# A small helical binder for SWR1-complex protein 7

The target is SWR1-complex protein 7 from the yeast genus Nakaseomyces, or possibly one domain of it. It belongs to a chromatin-remodelling complex that places a variant histone into nucleosomes. All structures and outcomes below are computed, not measured in a laboratory, so read every statement about binding as a model's prediction.

Target sequence: MTESEYSSKVRLLILQILLQHQQSLVMKNKDLDIKKLLVEPVIDIEVMNNCQSNTFLKLNAPTVSKLTVRNLRFLVEEWLSEGIPNVPKEETTIITLANYYYSKRINELEEKELPTIRSEAKELFDRLK

The site is almost entirely helical. One stretch runs from Lys9 to Gln23, and a long one runs from Ile95 to Leu128. Phe56 and its neighbour Asn54 add a small patch between them. Leucines, isoleucines, Tyr102 and Phe125 make much of this surface greasy, while Arg105, Glu110, Glu113, Arg118 and Glu120 scatter charge across it.

The binder is a minibinder of 63 residues that meets the target with two helices and the loop joining them.

Starting binder sequence: MSDDFDFSNPVLAALGGIVAEHFGPELAALADNSAIARRQRRRIRELAVRLLREFQREARRRR

The predicted pose of the binder on its target:
Amino acid sequence: MTESEYSSKVRLLILQILLQHQQSLVMKNKDLDIKKLLVEPVIDIEVMNNCQSNTFLKLNAPTVSKLTVRNLRFLVEEWLSEGIPNVPKEETTIITLANYYYSKRINELEEKELPTIRSEAKELFDRLK
Amino acid sequence: MSDDFDFSNPVLAALGGIVAEHFGPELAALADNSAIARRQRRRIRELAVRLLREFQREARRRR
């Protein structure tokens, strides 16, 4: 598990691209079961292209451009298998997983990034006298 | 949009850029319109707005 390479921010972005793709598939083919796609999502070349062309993924996770469709599928399967603390595995979907990473991202903003931003702000204000 | 934030002040404009760099990728890249994602995106946006208002009040105080 390379947790440091795929942060909450990166995982969230990938899962949102993936979710949008599943919703698009169901809109095109009403025979598809969205509940099944949320636990076994379709990961194809279109998903991979969307990830590779995403500006924020390029900046935050350049290694995504080196992944194959198969690599991405294994990665998402790993995240689904890893699950969510204190949540049963049968309740884990790409939606619930994305919301878990959203909560982690908010915590990272509050705990780690806000102090940095405030420090930078203090330096800028102090330069003005 | 950002009517309250004084982008004509160069310090505030620089701080707006720093906030956008930290908060913007998640907000700009998120195309998910589910009710849950909209709620979480609102929380992030509210955090950013509060921070910008804090900086604007500080700028007024230092005038």
């Amino acid at each position: 598990m390379t947790e440091s390479e795929y942060s909450s921010k990166v995982r969230l972005l990938i899962l949102q691209i993936l979710l949008q793709h599943q919703q698009s598939l169901v809109m095109k083919n009403k025979d598809l079961d969205i509940k099944k796609l949320l636990v076994e999502p379709v990961i194809d070349i279109e998903v991979m292209n969307n990830c590779q062309s995403n500006t924020f993924l390029k900046l935050n996770a350049p290694t995504v451009s080196k992944l194959t469709v198969r690599n991405l599928r294994f990665l998402v399967e790993e995240w689904l298998s890893e699950g969510i603390p204190n949540v049963p595995k049968e309740e884990t979907t790409i939606i619930t997983l994305a919301n878990y990473y959203y909560s982690k991202r908010i915590n990272e903003l509050e705990e780690k990034e806000l102090p940095t931003i405030r420090s930078e702000a203090k330096e800028l204000f102090d330069r003005l006298k | 949009m950002s009517d309250d934030f004084d982008f004509s002040n160069p310090v505030l404009a620089a701080l707006g850029g720093i906030v956008a760099e930290h908060f913007g990728p998640e907000l700009a890249a998120l195309a998910d319109n589910s009710a849950i994602a909209r709620r979480q995106r609102r929380r992030i946006r509210e955090l950013a707005v509060r921070l910008l208002r804090e900086f604007q009040r500080e700028a007024r105080r230092r005038r």

In the starting model, Val11, Leu15 and Ile18 on the binder's helix 1 lay against the far end of the target's long helix, and Leu47, Leu51 and Phe55 on helix 2 ran alongside it. Each round below made one or two changes to the template, meaning the best design so far.

## 1. Arg43→Ile

As long as Arg43→Ile was included, the binder was predicted to fall far short of the template. Arg43 sits on helix 2, where its side chain lay against the target's Ile106. With isoleucine there, the model no longer settled on a reliable placement, so there were no new contacts to compare. A greasy side chain facing Ile106 sounds reasonable on paper, and the contacts don't explain the size of the drop. The template kept Arg43.

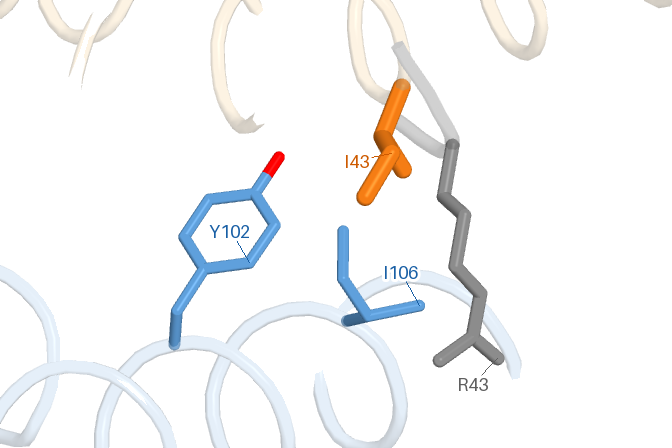
Close-up of Arg43→Ile near the target's Tyr102 and Ile106, with the old side chain in gray, the new one in orange and target residues in blue. Dashes in these pictures mark polar contacts in a single prediction; a bond that most other predictions lack is treated as absent in the text.

## 2. Glu54→Val

For the Glu54→Val variant, binding to the target probably deteriorated by a wide margin, according to the model. Glu54, further along helix 2, formed a salt bridge with the target's Arg118. Valine has no charge to offer an arginine, which is a likely reason for the loss. The model could not dock this variant dependably, so what the neighbouring residues did is unknown. Glu54 stayed.

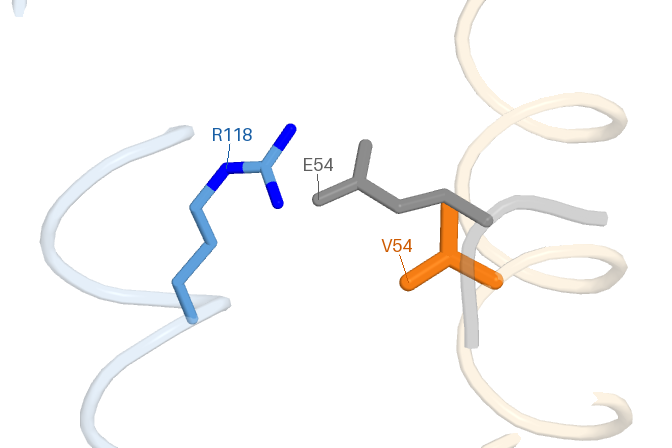
Close-up of Glu54→Val beside the target's Arg118.

## 3. Glu58→Ile

Introducing Glu58→Ile was predicted to lower binding to the target. Glu58 is one helical turn beyond Glu54, and its side chain rested on the target's Phe125. Isoleucine rested on Phe125 too, so the change gained no new partner. Meanwhile the binder's own Phe55 lost its contact with that same Phe125. Perhaps the newcomer disturbed its neighbour, though the contacts offer only a thin explanation. The template was unchanged.

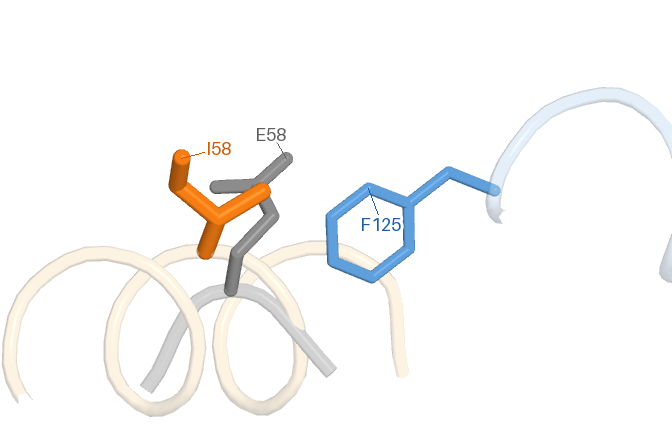
Close-up of Glu58→Ile against the target's Phe125.

## 4. Ile18→Ala + Ala31→Gln

After Ile18→Ala and Ala31→Gln, the binder likely bound much more loosely, by the model's estimate. Ile18 is on helix 1, where it covered the target's Ile117 and Glu120. Ala31 is in the loop and had only fleeting contact with Gln16 and Gln20. The model gave no trustworthy arrangement for the pair. Alanine is much smaller than isoleucine and would probably leave the surface around Ile117 less well covered, but the two changes came together and their effects can't be separated. Neither was kept.

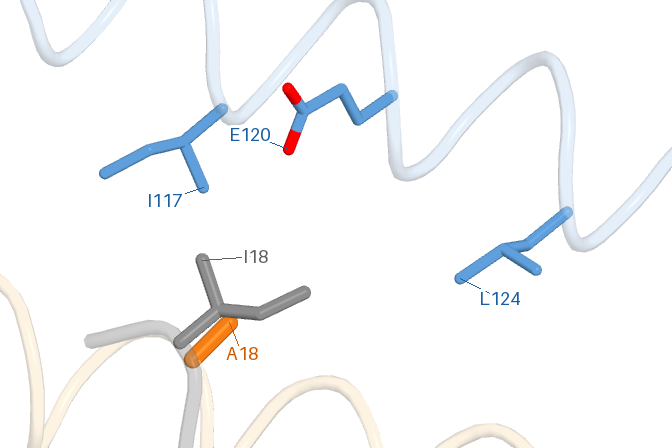
Close-up of Ile18→Ala near the target's Ile117, Glu120 and Leu124.

## 5. Gln40→Trp + Leu47→Met

As long as Gln40→Trp and Leu47→Met were both included, the binder was predicted to outbind the template by a wide margin. Both positions are on helix 2. Gln40 had touched Tyr102 and Ile106. Trp40 kept Tyr102, gave up Ile106, and reached Lys9, Leu12 and Arg105, so it now bridged two target helices. Leu47 had met Glu110 and Leu114, and Met47 added Ile106 and Leu109.

The whole binder also shifted. His22 gained a hydrogen bond to Glu120, and Ser34 gained one to Gln16, while Ile18 lost Ile117 and Phe23 lost Leu109. Tryptophan's broad aromatic face probably suits this mixed surface, but this round alone can't divide the credit. Both changes were carried forward, giving a template with Trp40 and Met47.

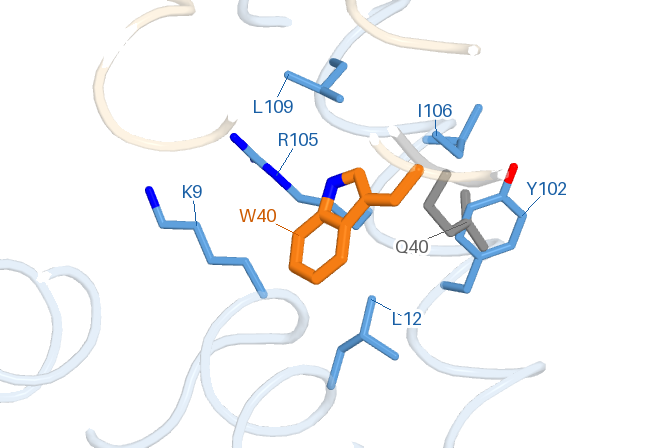
Close-up of Gln40→Trp near the target's Lys9, Leu12, Tyr102, Arg105, Ile106 and Leu109, with the old binder laid onto the new pose.

## 6. Ala59→Gly + Arg62→Phe

For the variant with Ala59→Gly and Arg62→Phe, binding to the target probably deteriorated, the model suggested. Both residues lie near the end of helix 2, and both had been in contact with the target's Phe125. Gly59 kept only a trace of that contact. Phe62 held on to Phe125 and added Leu128, yet the binder's Phe55 lost Arg118. The extra greasy contact evidently didn't make up for the rest, and the pair can't be untangled. The template stayed as it was.

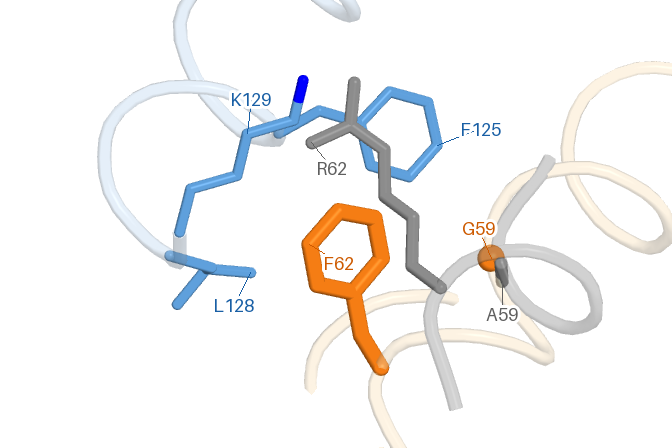
Close-up of Arg62→Phe and Ala59→Gly near the target's Phe125, Leu128 and Lys129, with the old binder laid onto the new pose.

## 7. Ile18→Phe

Introducing Ile18→Phe was predicted to lower binding to the target. In the template, Ile18 on helix 1 touched Glu120. The larger phenylalanine kept that contact and added Ala121 and Leu124. Phe55 also picked up Lys122 and Phe125. Against those gains, His22 no longer lay against Glu120 and Met47 lost Leu114. One reading is that the bulkier ring won its contacts at its neighbours' expense. Ile18 was retained.

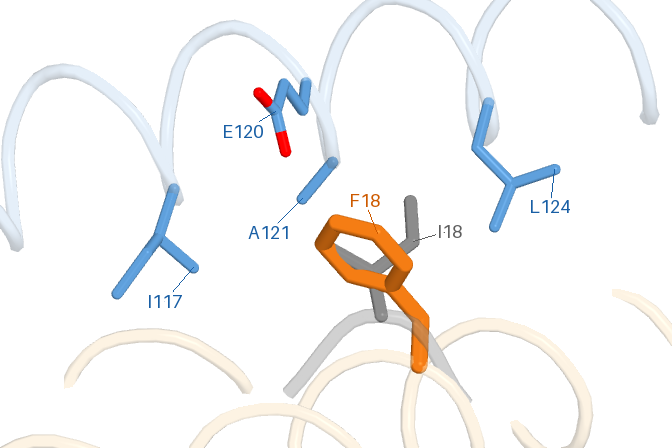
Close-up of Ile18→Phe near the target's Ile117, Glu120, Ala121 and Leu124.

## 8. Phe23→Tyr

After Phe23→Tyr, the binder likely bound more loosely, according to the model. Phe23, on helix 1, nestled against the target's Leu114 and Ile117. Tyr23 faced Ile106 and Leu109 instead and formed a hydrogen bond to Glu110. Elsewhere, Leu15 lost Phe125, and Ser34 lost its hydrogen bond to Gln16. The added hydroxyl probably sat less comfortably in a greasy setting, even with a polar partner within reach. Phe23 remained in the template.

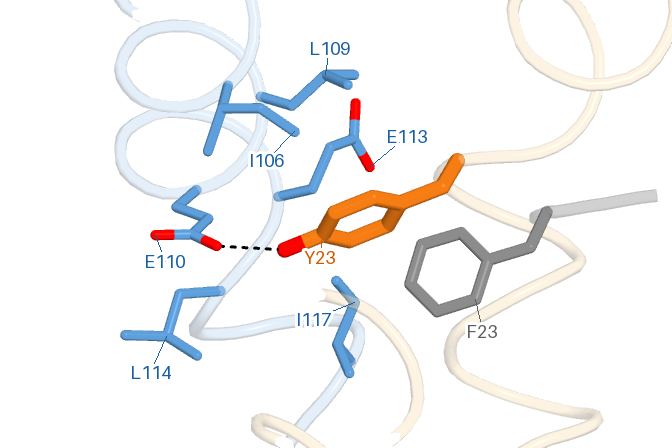
Close-up of Phe23→Tyr near the target's Ile106, Leu109, Glu110, Glu113, Leu114 and Ile117.

## 9. Glu58→Lys

As long as Glu58→Lys was included, the binder was predicted to underperform the template. This was the same helix 2 position as in round 3, now with its charge reversed. Lys58 still lay along the target's Phe125, just as glutamate had. The visible differences were further away: His22 lost its hydrogen bond to Glu113 and its contact with Glu120, while Ala14 and Ile18 both gained Leu124. Nothing at position 58 itself accounts for the result. Glu58 stayed.

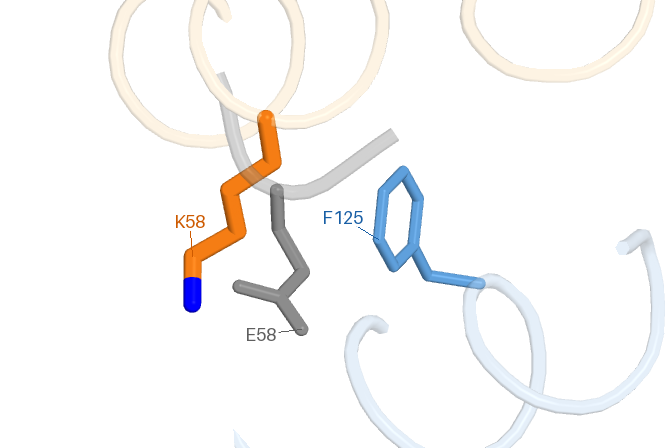
Close-up of Glu58→Lys against the target's Phe125.

## 10. His22→Trp

For the His22→Trp variant, binding to the target probably deteriorated sharply, in the model's view. His22 sits in the middle of helix 1. In the template it hydrogen-bonded to both Glu113 and Glu120 and also touched Ile117. The model found no dependable placement with tryptophan there. Tryptophan is bulkier and less polar than histidine, so it was probably a poorer match for two acidic neighbours. The template was untouched.

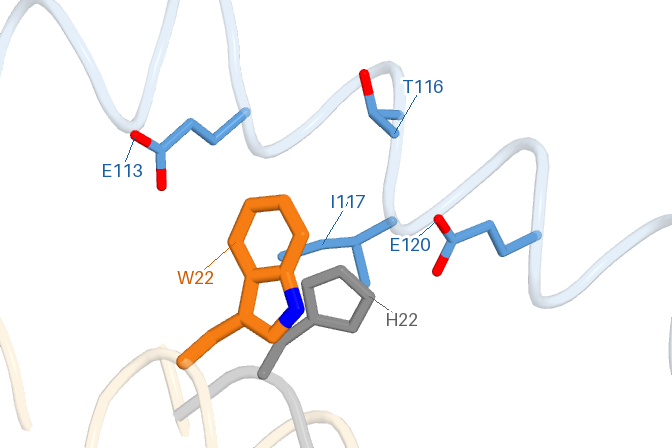
Close-up of His22→Trp near the target's Glu113, Thr116, Ile117 and Glu120.

## 11. His22→Tyr + Ile36→Val

Introducing His22→Tyr and Ile36→Val was predicted to lower binding to the target by a wide margin. Tyr22 kept a hydrogen bond to Glu120 and its contact with Ile117, and it added Thr116, but it lost the hydrogen bond to Glu113. Ile36, at the start of helix 2, had touched Gln16, Ala98 and Tyr102. The shorter valine kept only Ala98. Contacts thinned at both positions, which may be why the prediction fell, though the round doesn't show which change cost more. Both were dropped.

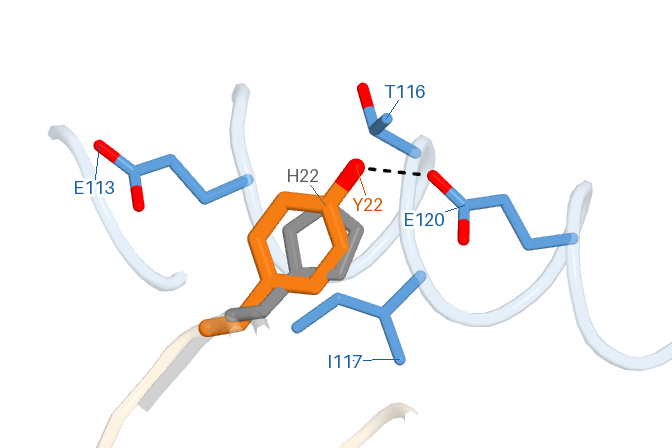
Close-up of His22→Tyr near the target's Glu113, Thr116, Ile117 and Glu120.

## 12. His22→Arg + Trp40→Arg

After His22→Arg and Trp40→Arg, the binder likely bound far more loosely, the model indicated. Arg22 formed salt bridges with both Glu113 and Glu120, which looks like a good trade on its own. Arg40 kept Tyr102, gained Ile106 and hydrogen-bonded to Ser103, but lost Lys9, Leu12 and Arg105. The binder shifted on its site as well. A positive side chain is probably a poor stand-in for an aromatic one near Lys9 and Arg105, although the two changes weren't tested apart here. The template kept His22 and Trp40.

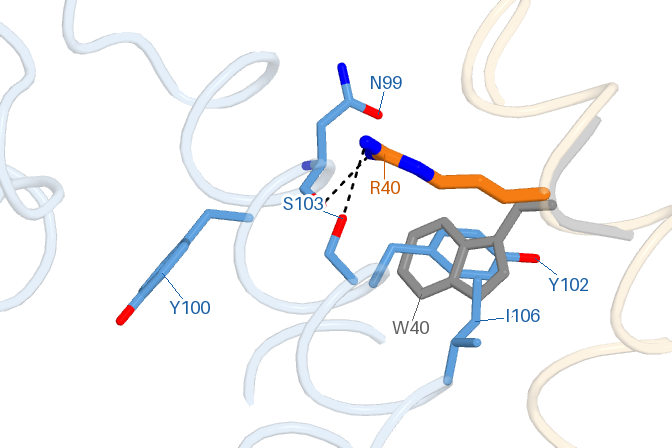
Close-up of Trp40→Arg near the target's Asn99, Tyr100, Tyr102, Ser103 and Ile106, with the old binder laid onto the new pose.

## 13. Ser34→Thr

As long as Ser34→Thr was included, the binder was predicted to outbind the template. Residue 34 is in the loop between the helices, where serine hydrogen-bonded to the target's Gln16. Threonine kept that bond and also lay against Leu19 and Gln20. Next to it, Asn33 gained a hydrogen bond to Gln20, while Trp40 let go of Lys9. Threonine is essentially serine with an extra methyl group, and that small greasy addition probably helped. Thr34 joined Trp40 and Met47 in the template.

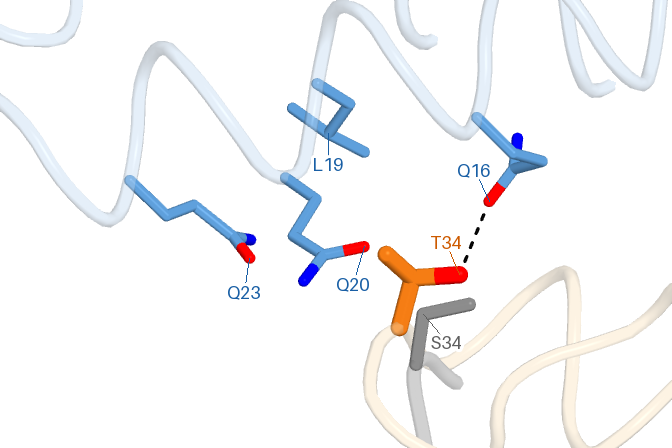
Close-up of Ser34→Thr near the target's Gln16, Leu19, Gln20 and Gln23.

## 14. Trp40→Gln + Ala59→Leu

For the variant with Trp40→Gln and Ala59→Leu, binding to the target probably deteriorated greatly, by the model's reckoning. Trp40 had touched Leu12, Leu13, Tyr102 and Arg105. Gln40 kept only Tyr102 and added a hydrogen bond to Ser103. Leu59 stayed on Phe125, just as alanine had. The binder shifted, and His22 lost its hydrogen bond to Glu120. The clearest local loss was at position 40, but the pair leaves the blame shared. Neither change was kept.

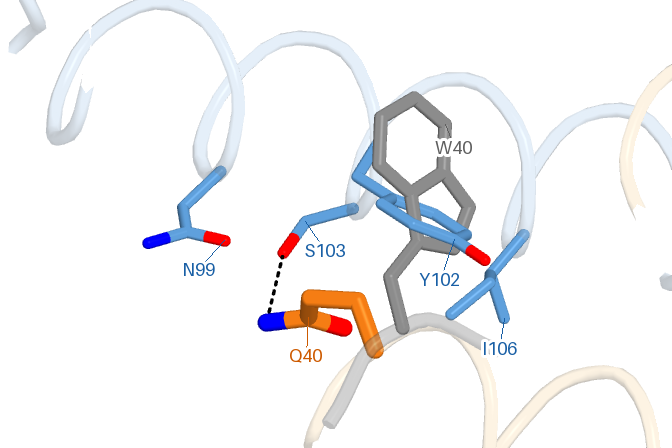
Close-up of Trp40→Gln near the target's Asn99, Tyr102, Ser103 and Ile106, with the old binder laid onto the new pose.

## 15. Trp40→Gln

Introducing Trp40→Gln was predicted to lower binding to the target by a wide margin. Here the change stood alone. Gln40 touched Tyr102 and Ile106 but lost Leu12, Leu13 and Arg105. The binder shifted again, with His22 losing Glu120 and Phe23 losing Ile117. Glutamine lacks tryptophan's large aromatic surface, which is probably what the site missed. This round also suggests that Trp40 mattered in its own right, at least with Met47 and Thr34 present. Trp40 stayed.

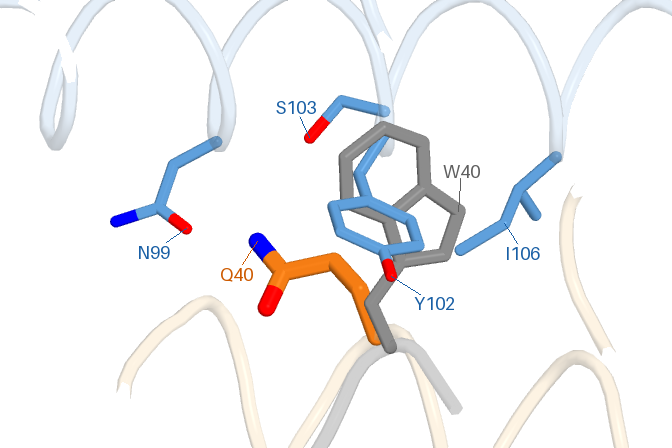
Close-up of Trp40→Gln alone near the target's Asn99, Tyr102, Ser103 and Ile106, with the old binder laid onto the new pose.

## 16. Glu54→Gln

After Glu54→Gln, the binder likely bound much more loosely, the model estimated. Glutamine is close to glutamate in size but carries no charge. Gln54 still hydrogen-bonded to the target's Arg118, and Phe55 even gained Phe125, while His22 lost its contact with Glu120. The salt bridge was gone, however. Together with the valine result in round 2, this suggests that the negative charge itself mattered. Glu54 was retained.

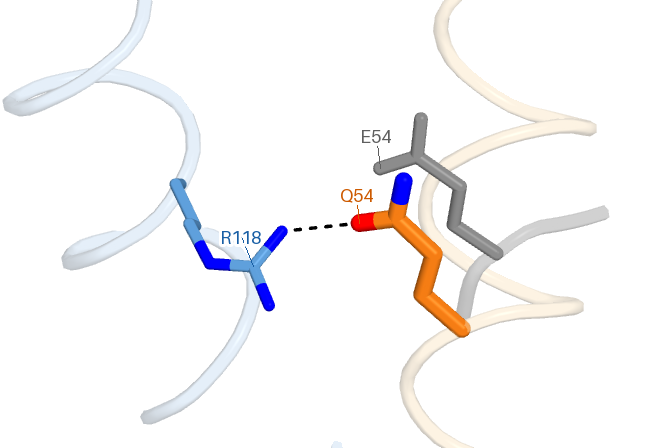
Close-up of Glu54→Gln beside the target's Arg118, with the old binder laid onto the new pose.

## 17. Glu26→Trp

As long as Glu26→Trp was included, the binder was predicted to fall far behind the template. Glu26, towards the end of helix 1, formed a salt bridge with the target's Arg105 and touched Phe56. Trp26 covered Lys9, Phe56 and Arg105, so it touched more of the target but offered no negative charge. His22 also lost its hydrogen bond to Glu120, and Phe23 lost Ile117. Losing the charge pair with Arg105 is a likely part of the cost. The template kept Glu26.

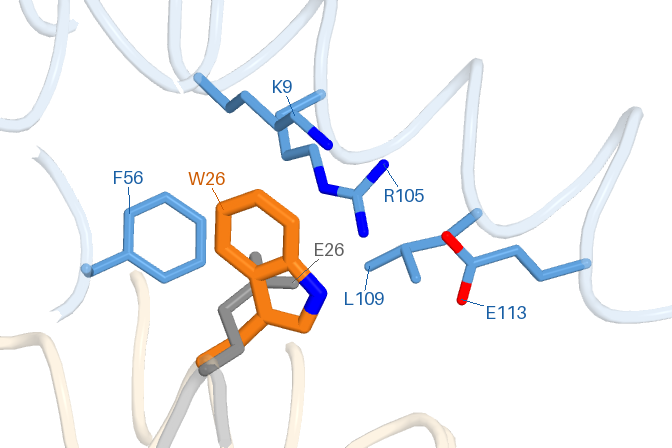
Close-up of Glu26→Trp near the target's Lys9, Phe56, Arg105, Leu109 and Glu113.

## 18. Arg50→Glu + Leu51→Asn

For the variant with Arg50→Glu and Leu51→Asn, binding to the target probably deteriorated severely, the model suggested. On helix 2, Arg50 formed a salt bridge with Glu110 despite sitting close to the like-charged Arg118. Leu51 covered Leu114, Ile117 and Arg118. The variant had no reliable predicted placement. Glutamate would probably repel Glu110, and asparagine is a polar replacement in a largely greasy spot, but the two effects can't be told apart. Both original residues stayed.

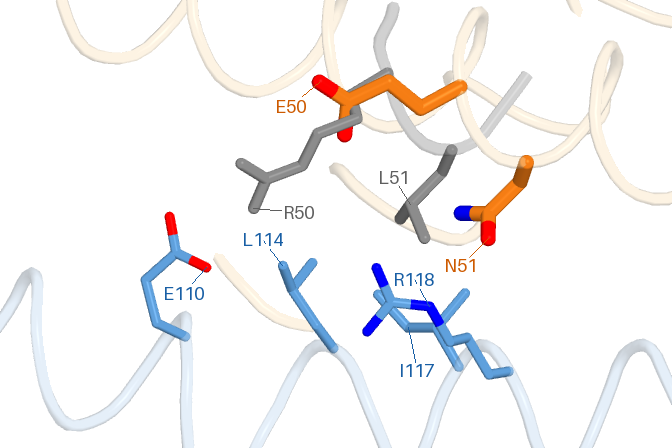
Close-up of Leu51→Asn and Arg50→Glu near the target's Glu110, Leu114, Ile117 and Arg118, with the variant laid onto the earlier design's pose.

## 19. Ile18→Glu + Arg50→His

Introducing Ile18→Glu and Arg50→His was predicted to lower binding to the target by a wide margin. Glu18 touched Glu120 and Ala121, which set two negative charges close together. His50 had no lasting contact with the target, so the salt bridge to Glu110 disappeared. Leu15 also lost Leu124 and Phe125. Repulsion at position 18 and the missing charge pair at position 50 may both have contributed, in unknown shares. Neither change was adopted.

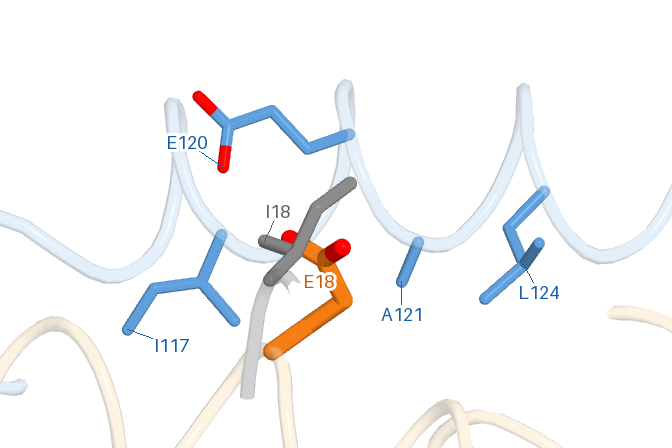
Close-up of Ile18→Glu near the target's Ile117, Glu120, Ala121 and Leu124.

## The final design

The best design was the template from round 13, which differs from the starting binder by Ser34→Thr, Gln40→Trp and Leu47→Met. It was predicted to bind far better than the start.

Final binder sequence: MSDDFDFSNPVLAALGGIVAEHFGPELAALADNTAIARRWRRRIREMAVRLLREFQREARRRR

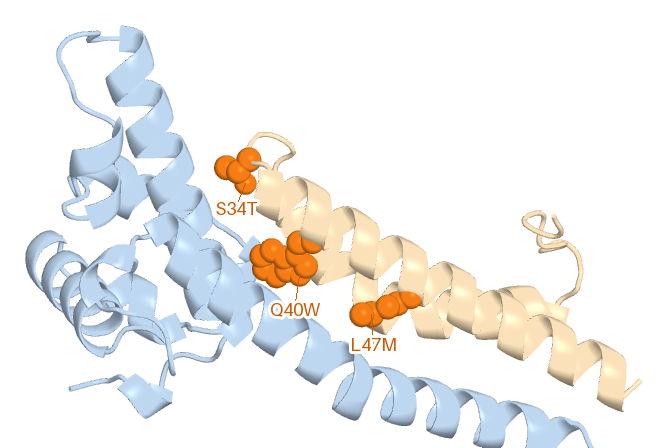
The whole final complex, with the target in pale blue, the binder in pale orange and the side chains that differ from the start shown as orange spheres.

## What this target wants from a binder

The predictions favor a large aromatic side chain at position 40, where tryptophan reaches Leu12, Leu13, Tyr102 and Arg105. Glutamine alone fared far worse there, and so did arginine alongside a second change. Methionine at 47 covers Ile106, Leu109, Glu110 and Leu114, but it arrived together with Trp40 and its own share is unknown. In the loop, threonine at 34 pairs a hydrogen bond to Gln16 with a little greasy contact.

Charge should answer charge. Glutamate at 54 faces Arg118, and neither valine nor glutamine could replace it in the predictions. Glutamate at 26 faces Arg105, and tryptophan's wider contact didn't compensate. Arginine at 50 faces Glu110, though it was only ever changed alongside another residue. Histidine at 22 sits between Glu113 and Glu120. Tryptophan alone fared far worse there, while tyrosine and arginine did so only in pairs.

On the greasy side, the predictions favor isoleucine at 18. Phenylalanine was worse, and alanine and glutamate were far worse in paired changes. They also favor phenylalanine over tyrosine at 23, and probably leucine at 51 and isoleucine at 36, though those two were tested only in combination. Arginine at 43 and glutamate at 58 are best left alone, even though their contacts don't show why.

The broader caution is that added contacts were a poor guide by themselves. Several variants touched more of the target at the changed position and were still predicted to bind worse, often as neighbouring contacts slipped. On this surface, the predictions favor keeping matched charges, avoiding like charges close together, and adding bulk only where the neighbours can keep their places.